# Tuning a minibinder against formate dehydrogenase subunit gamma

The target is bacterial formate dehydrogenase subunit gamma: MTMQPASTEIASRTAAIIHELKGLEGPLLPILHGIQEEFGYVPQDALPVIAEALNISRAEVHGVVTFYHDYRSQPAGRHVLKLCQAEACQSMGSDAIAAKLKSMLGIGFHETTRDGSVTLEPVYCLGLCACSPSAMLDGEVIGRLDDEKLNEIVAEVRS

The starting minibinder: GPKEREIRILRIIRRILEILINFIFEMYKNGIHSKKLERLMLALHRMHQYVSRRIDQLEEEIAQ

The predicted pose of the binder on its target:
Amino acid sequence: MTMQPASTEIASRTAAIIHELKGLEGPLLPILHGIQEEFGYVPQDALPVIAEALNISRAEVHGVVTFYHDYRSQPAGRHVLKLCQAEACQSMGSDAIAAKLKSMLGIGFHETTRDGSVTLEPVYCLGLCACSPSAMLDGEVIGRLDDEKLNEIVAEVRS
Amino acid sequence: GPKEREIRILRIIRRILEILINFIFEMYKNGIHSKKLERLMLALHRMHQYVSRRIDQLEEEIAQ
């Protein structure tokens, strides 16, 4: 059971955080950090408020939020599975791994399964190239992903 | 083919962009930030998005 705030509450609390931090030099990342601390994730409804306040595009804000593993774009399910999509991991087959995970879980990146069991997110900044293809399940790194490990991960998050 | 070569070049560019973007993020973690650094970060992210979309487009064209 997730208690997500209403859209108007997100907008008002986001505006308060922006008001507090907008005077900083280069405030975007500080604001995003503050929003994640406030809500536990960066709500989609916060992005337009940030974009308007800083006079940058929603696409720019979205691109920053989705790039770093530090930010979460949805309330976490019981498990959070982050799959490295950096170039080093892609050259080792992370695209095929991503396609399998999406099919097995029935969700795309930045989505949570209907039963709330797992949220799937891409990351580009794991520092795990030596163990690629790699993922992080609830903060634990799982390297050298293959079909057997994918089956184990899916079984764990579904249990 | 020419599309496959373009993809290889774009992947190199994307790797360089990712290194630069992550370096800026580490600077922020260490308290080094500014309006100019934020502008550079946003420009690099826009380029990363463009390169990613172009790679996806070319891969779709090859698959057809």

Every structure and every change in binding here is predicted, not measured.

## 1. Positions 18 and 22

In the binder's first helix, E18 touches target F67 and hydrogen-bonds to target E87's backbone, while N22 touches target C125. Does swapping E to R at position 18 and N to T at position 22 reduce affinity?

Yes, predicted affinity falls, so the parent sequence, our best so far, stays unchanged. No reliable pose emerges to show which swap is responsible.

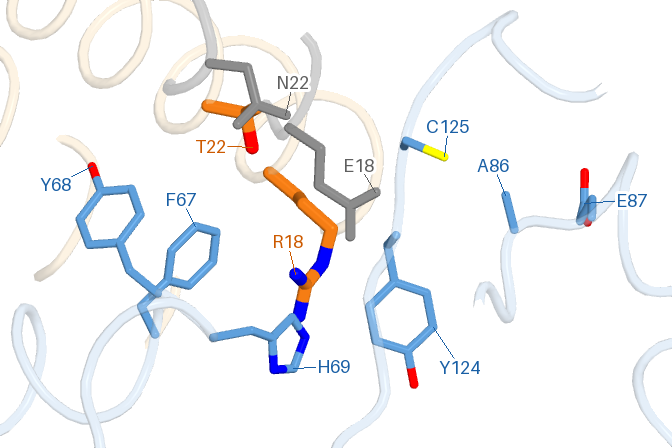
Swaps E to R at 18 and N to T at 22, old side chains gray and new orange, with target residues including F67, E87 and C125 in blue. The close-ups each come from a single predicted structure, whose polar contacts are dashed; the description keeps to bonds found in a majority of the models.

## 2. Positions 38 and 40

In the binder's second helix, E38 touches target G26 and hydrogen-bonds to target L28's backbone; L40 has no lasting contact. How do E to Q at position 38 and L to F at position 40 look for binding?

Unremarkable: predicted binding is about unchanged, and neither is kept. Q38 retains both interactions and rests against target L28, while F40 stays uninvolved. An amide can apparently replace the acid here.

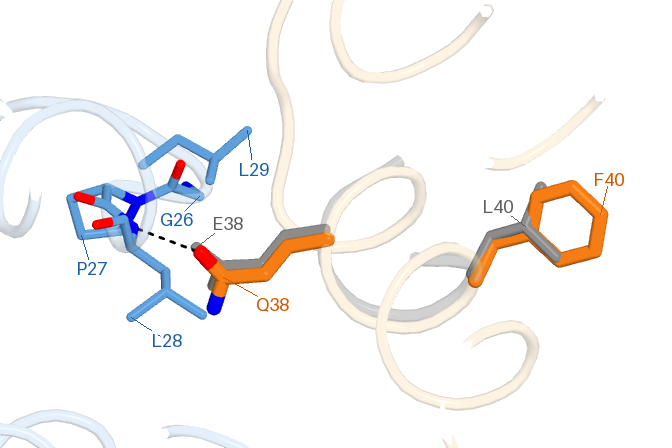
Swaps E to Q at 38 and L to F at 40, with target G26 and L28.

## 3. Positions 18 and 33

Binder E18 bonds to the target backbone at E87, and the binder's loop residue H33 does so at E25. With E to K at position 18 and H to R at position 33, does the variant bind better or worse than the parent sequence?

Worse, by prediction, and both are dropped. Those hydrogen bonds may be lost, but without a trustworthy pose we cannot tell.

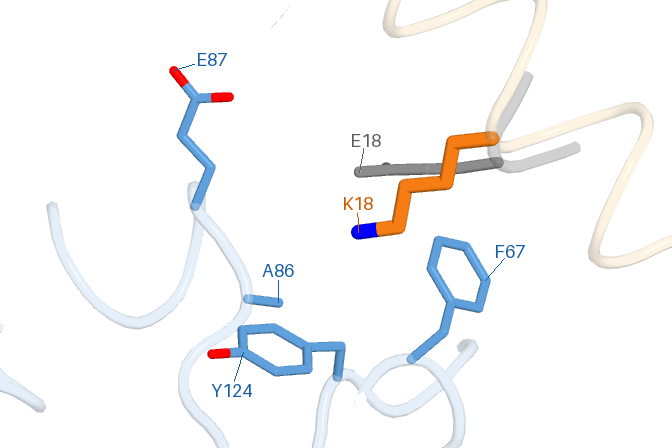
The swap E to K at 18, with target F67 and E87.

## 4. Positions 35 and 56

Binder K35 lies against target E25; binder D56 has no stable contact. Would K to N at position 35 and D to E at position 56 hurt how the binder sticks?

No, they are predicted to help, and both enter the parent sequence. N35 still touches target E25, bonds to it through its own backbone, and hydrogen-bonds to target G26's backbone. Binder E56 stays uninvolved, so the short amide's fit to this target loop is the likelier cause.

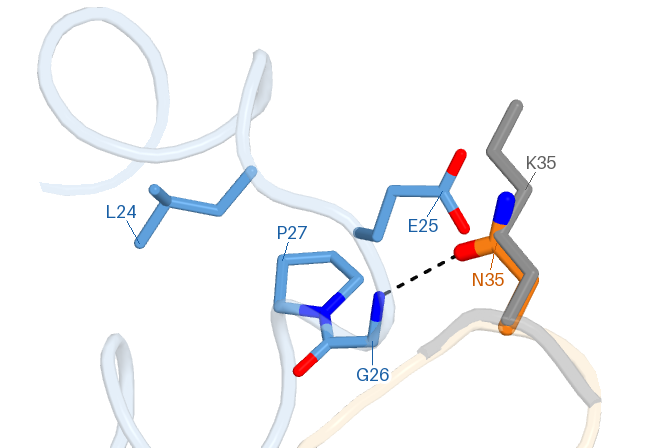
The swap K to N at 35, with target E25 and G26.

## 5. Positions 18 and 38

Binder E18 and E38 bond to the target backbone at E87 and L28, respectively. Is the variant with E to R at both positions an upgrade or a downgrade?

A large predicted downgrade, which we discard. No dependable pose is available, though replacing two hydrogen-bond acceptors with long, positive donors could disturb both ends of the site.

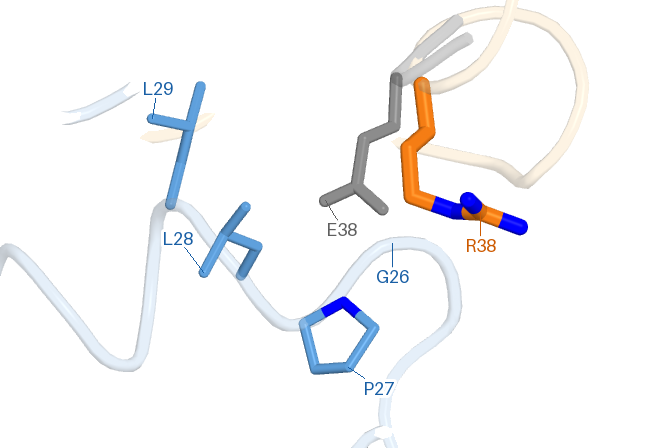
The swap E to R at 38, with target G26 and L28.

## 6. Positions 14 and 35

Binder R14 forms a salt bridge with target E87, and binder N35 bonds to target E25 and G26. Do R to M at position 14 and N to L at position 35 reduce affinity?

Yes, computed affinity drops, and the parent sequence stands. M14 loses steady contact, and L35 only grazes the target loop. Neither hydrophobic side chain can supply the polar interactions, so either could be responsible.

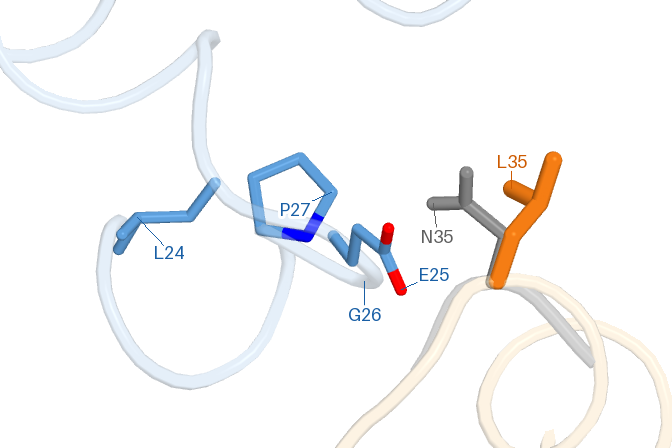
The swap N to L at 35, with target E25 and G26.

## 7. Positions 22 and 35

Binder N22 now brushes target F67, Y68, Y124 and C125, while binder N35 holds target E25 and G26. How do N to Q at position 22 and N to S at position 35 look?

Poor: modelled binding deteriorates, so neither stays. Q22 remains peripheral. S35 bonds to target E25 but not G26, perhaps because serine is too short, and binder H48 loses contact with target F67.

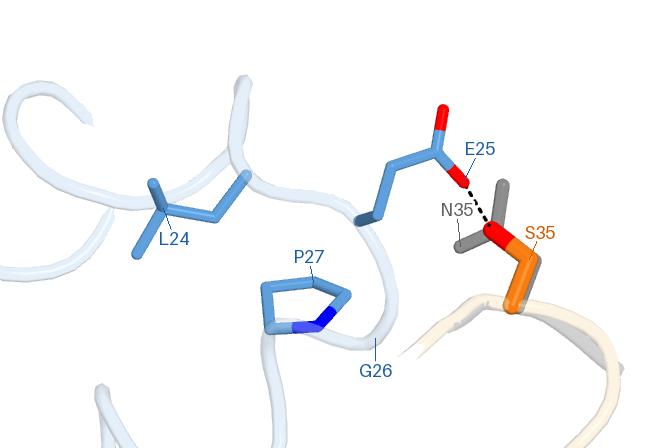
The swap N to S at 35, with target E25 and G26.

## 8. Positions 18 and 42

Binder E18 meets target F67 and E87, and binder L42 rests on target I56. Do E to L at position 18 and L to H at position 42 leave the binder gripping the target better or worse than the parent sequence?

Far worse in the prediction, and both are rejected. There is no credible pose; losing a hydrogen-bonding group and making a hydrophobic contact polar are both possible causes.

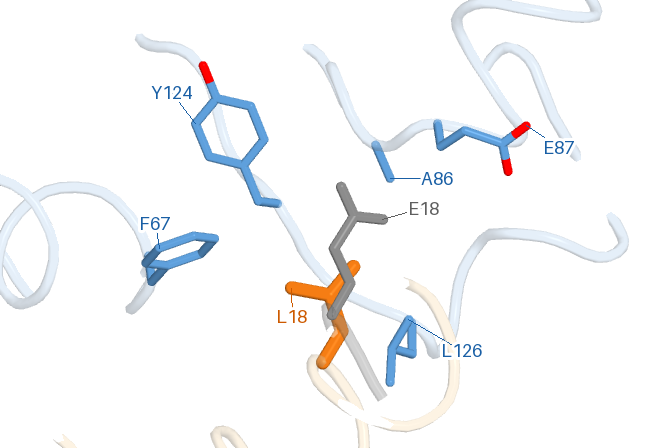
The swap E to L at 18, with target F67 and E87.

## 9. Positions 33 and 59

Binder H33 bonds to target E25's backbone; binder E59 has no regular partner on the target. Would H to M at position 33 and E to R at position 59 hurt binding?

No, they are expected to help greatly, and both join the parent sequence. M33 settles against target G26, while R59 makes no lasting contact. Binder F25 and Y28 now reach the target's own H33, Y28 with a hydrogen bond, although binder I21 loses its backbone bond to target Y68. The new loop residue may let the first helix seat better, but a longer-range charge effect from R59 remains possible.

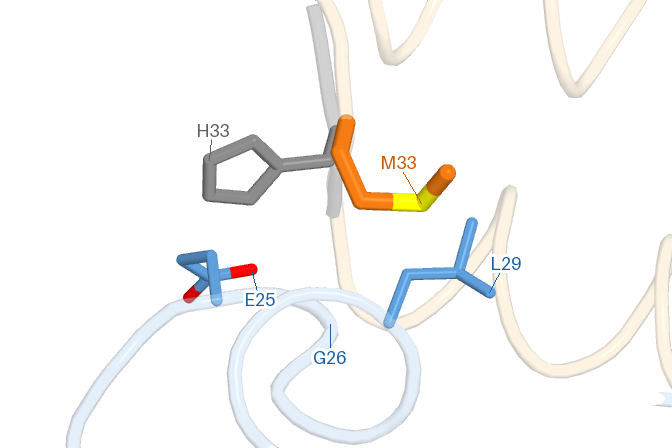
The swap H to M at 33, with target E25, G26 and L29.

## 10. Positions 21 and 49

Binder I21 touches target F67 and Y68, and binder Q49 bonds to target A59's backbone. Is the variant with I to L at position 21 and Q to A at position 49 an upgrade or a downgrade?

A predicted upgrade, and it becomes the parent sequence. L21 lies against target F67 and restores the backbone bond to target Y68, while A49 loses contact. Leucine branches farther from the backbone, which may ease the helix's approach, though neither swap is tested alone.

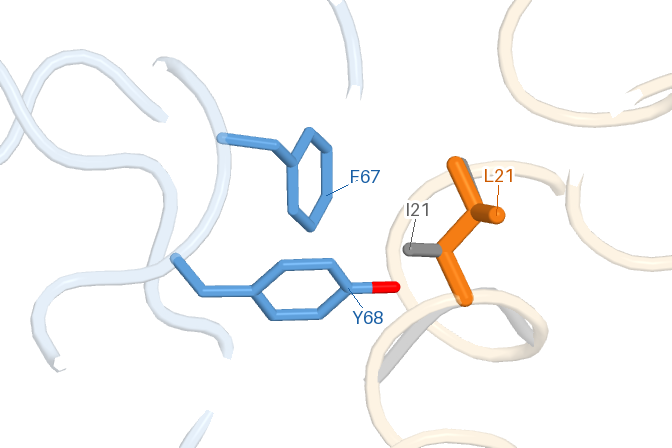
The swap I to L at 21, with target F67 and Y68.

## 11. Positions 28 and 42

Binder Y28 covers target L29, P30 and H33, hydrogen-bonding to the last; binder L42 touches target I56. Do Y to L at position 28 and L to F at position 42 reduce affinity?

Yes, predicted affinity falls sharply, and neither is kept. Binder L28 retains only target L29, and binder F25 loses target H33. F42 reaches target L28, I56, E60 and V64, but binder R46 stops nestling against E60. Losing the tyrosine probably costs, and the bulkier F42 may crowd its neighbours.

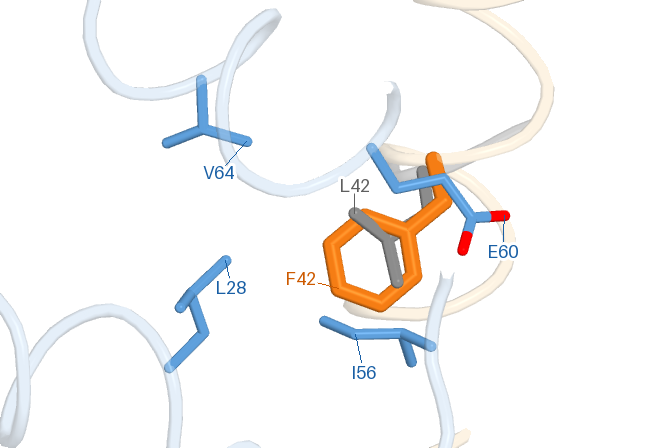
The swap L to F at 42, with target L28, I56, E60 and V64.

## 12. Positions 11 and 22

Binder R11 salt-bridges target E87 and bonds to target S91; binder N22 now bonds to target Y124's backbone. How do R to Q at position 11 and N to V at position 22 look?

Unremarkable, with computed binding about level, so the parent sequence stays. Q11 hydrogen-bonds to target E87, and V22 skims target F67, Y68 and Y124. The lost interactions seem dispensable, or the new bond compensates.

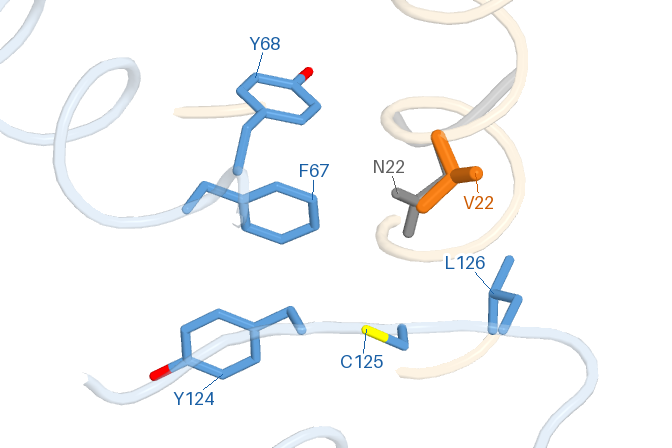
The swap N to V at 22, with target F67, Y68 and Y124.

## 13. Positions 11 and 25

Binder R11 engages target E87 and S91, while binder F25 sits among target L29, H33, Y68, D70 and Y71. With R to N at position 11 and F to Y at position 25, does the variant hold the target more or less tightly than the parent sequence?

Neither: predicted binding is about equal, and both swaps are set aside. Y25 adds hydrogen bonds to target H33 and D70, but N11 disengages and binder R14 loses its salt bridge to target E87. Gains and losses may cancel.

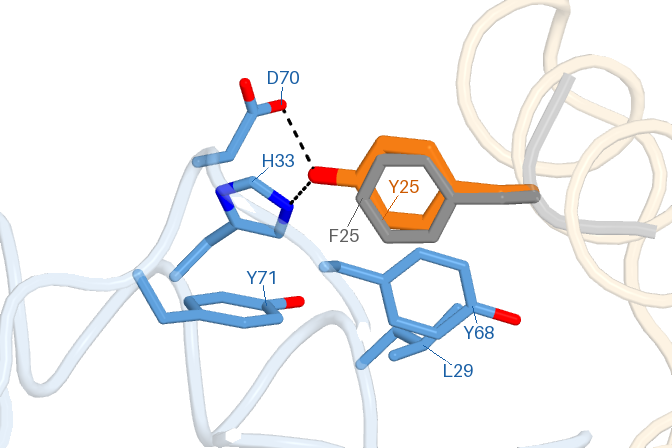
The swap F to Y at 25, with target H33, Y68 and D70.

## 14. Positions 28 and 34

Binder Y28 spans target L29, P30 and H33; binder S34 lightly meets target E25 and G26. Would Y to R at position 28 and S to D at position 34 hurt binding?

Yes, they are predicted to hurt badly, and both go. R28 keeps only target L29, D34 remains marginal, and binder N22 loses its bond to target Y124. Arginine probably cannot replace the ring's fit, and aspartate may also repel target E25.

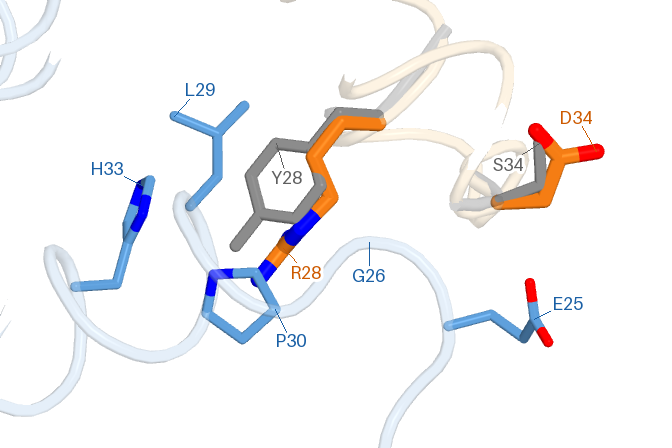
Swaps Y to R at 28 and S to D at 34, with target E25, L29, P30 and H33.

## 15. Positions 18 and 38

Binder E18 touches target F67, A86 and L126, and binder E38 touches target G26 and L28; each also bonds to target backbone. Is the variant with E to W at position 18 and E to L at position 38 an upgrade or a downgrade?

A modelled downgrade, so we discard it. W18 touches only target F67, and L38 keeps its neighbours, but both backbone bonds vanish, as does binder R14's salt bridge. Hydrophobic bulk seems a poor substitute for these polar links.

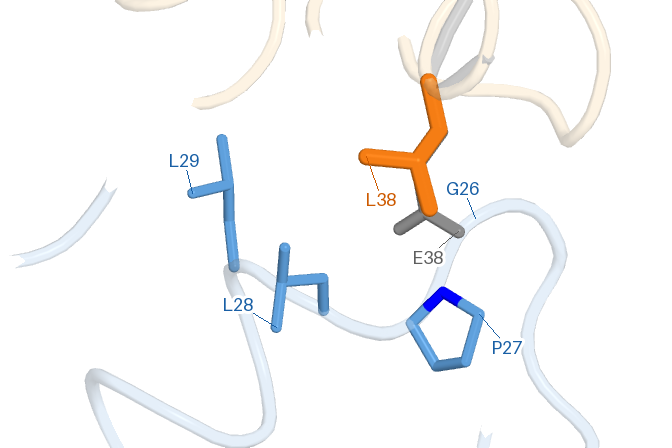
The swap E to L at 38, with target G26 and L28.

## 16. Positions 15 and 18

Binder R15 leans on target E87, whose backbone bonds to binder E18. Do R to M at position 15 and E to R at position 18 reduce affinity?

No, predicted affinity stays about level, and the parent sequence is retained. M15 disengages, R18 touches only target F67, and binder N22 trades its target Y124 bond for contact with F67. The contacts do not explain this tolerance. Perhaps removing R15 offsets the new positive charge one helical turn away.

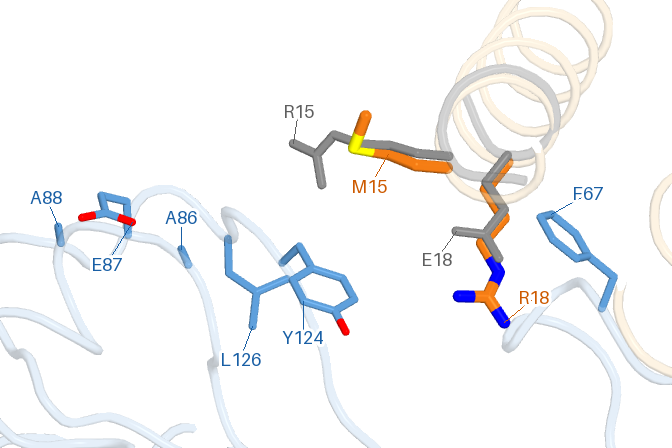
Swaps E to R at 18 and R to M at 15, with target F67 and E87.

## 17. Positions 28 and 41

Binder Y28 contacts target L29, P30 and H33, and binder M41 also touches L29. How do Y to L at position 28 and M to I at position 41 look for binding?

Poor: predicted binding weakens, and neither is adopted. Binder L28 again holds only target L29, while I41 just grazes target Y68. Binder F25 and M33 lose target H33 and G26, respectively. The tyrosine may support this whole patch, though losing M41 could contribute.

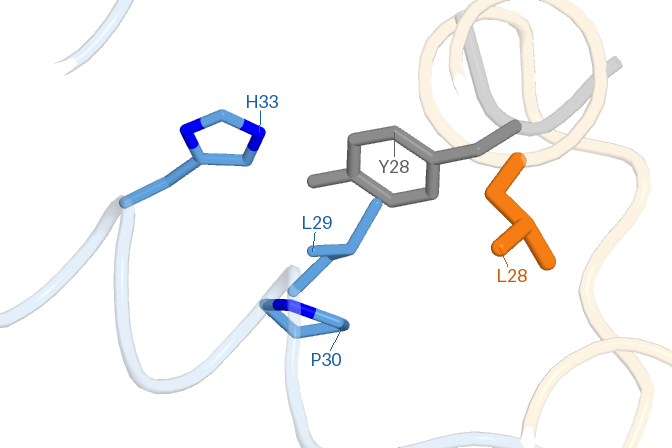
The swap Y to L at 28, with target L29, P30 and H33.

## The final design and what the target wants

The best design overall: GPKEREIRILRIIRRILEILLNFIFEMYKNGIMSNKLERLMLALHRMHAYVSRRIEQLREEIAQ

It carries the swaps from variants 4, 9 and 10, giving L21, M33, N35, A49, E56 and R59. It is predicted to bind far better than the start, with a confidently modelled interface.

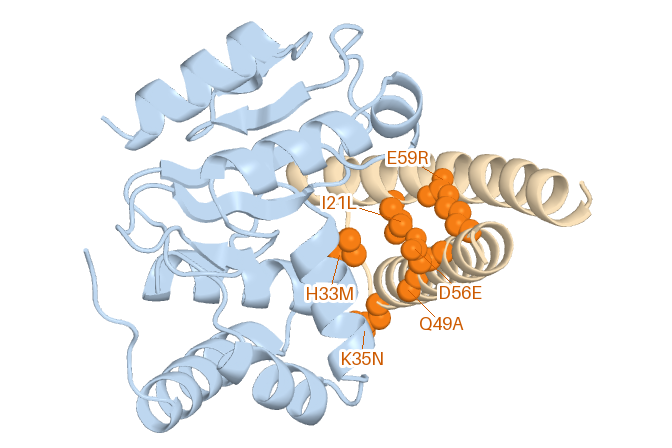
The final complex, with the target pale blue, the binder pale orange and side chains that differ from the start as orange spheres.

The predictions favor a largely hydrophobic and aromatic centre: binder L21 against target F67, an aromatic ring at binder position 25 beside target Y68, and binder Y28 across target L29, P30 and H33. Binder M41 and L42 support it at target L29 and I56. Binder H45 and H48 also touch target F67, and binder K29 and R46 salt-bridge target D70 and E60, but these four go untested.

Along the target loop from E25 to L28, the predictions favor methionine at binder position 33, asparagine at 35, and a hydrogen-bond acceptor, glutamate or glutamine, at 38. Near target E87, binder E18 and R14 are the safest choices, although R18 is tolerated alongside M15, and positions 11 and 22 show some latitude.

Because swaps come in pairs, each single-position preference is an inference. With that caution, the predictions argue against replacing binder Y28, putting leucine or serine at 35, putting histidine or phenylalanine at 42, or trading the backbone-binding groups at 18 and 38 for hydrophobic side chains or a pair of arginines.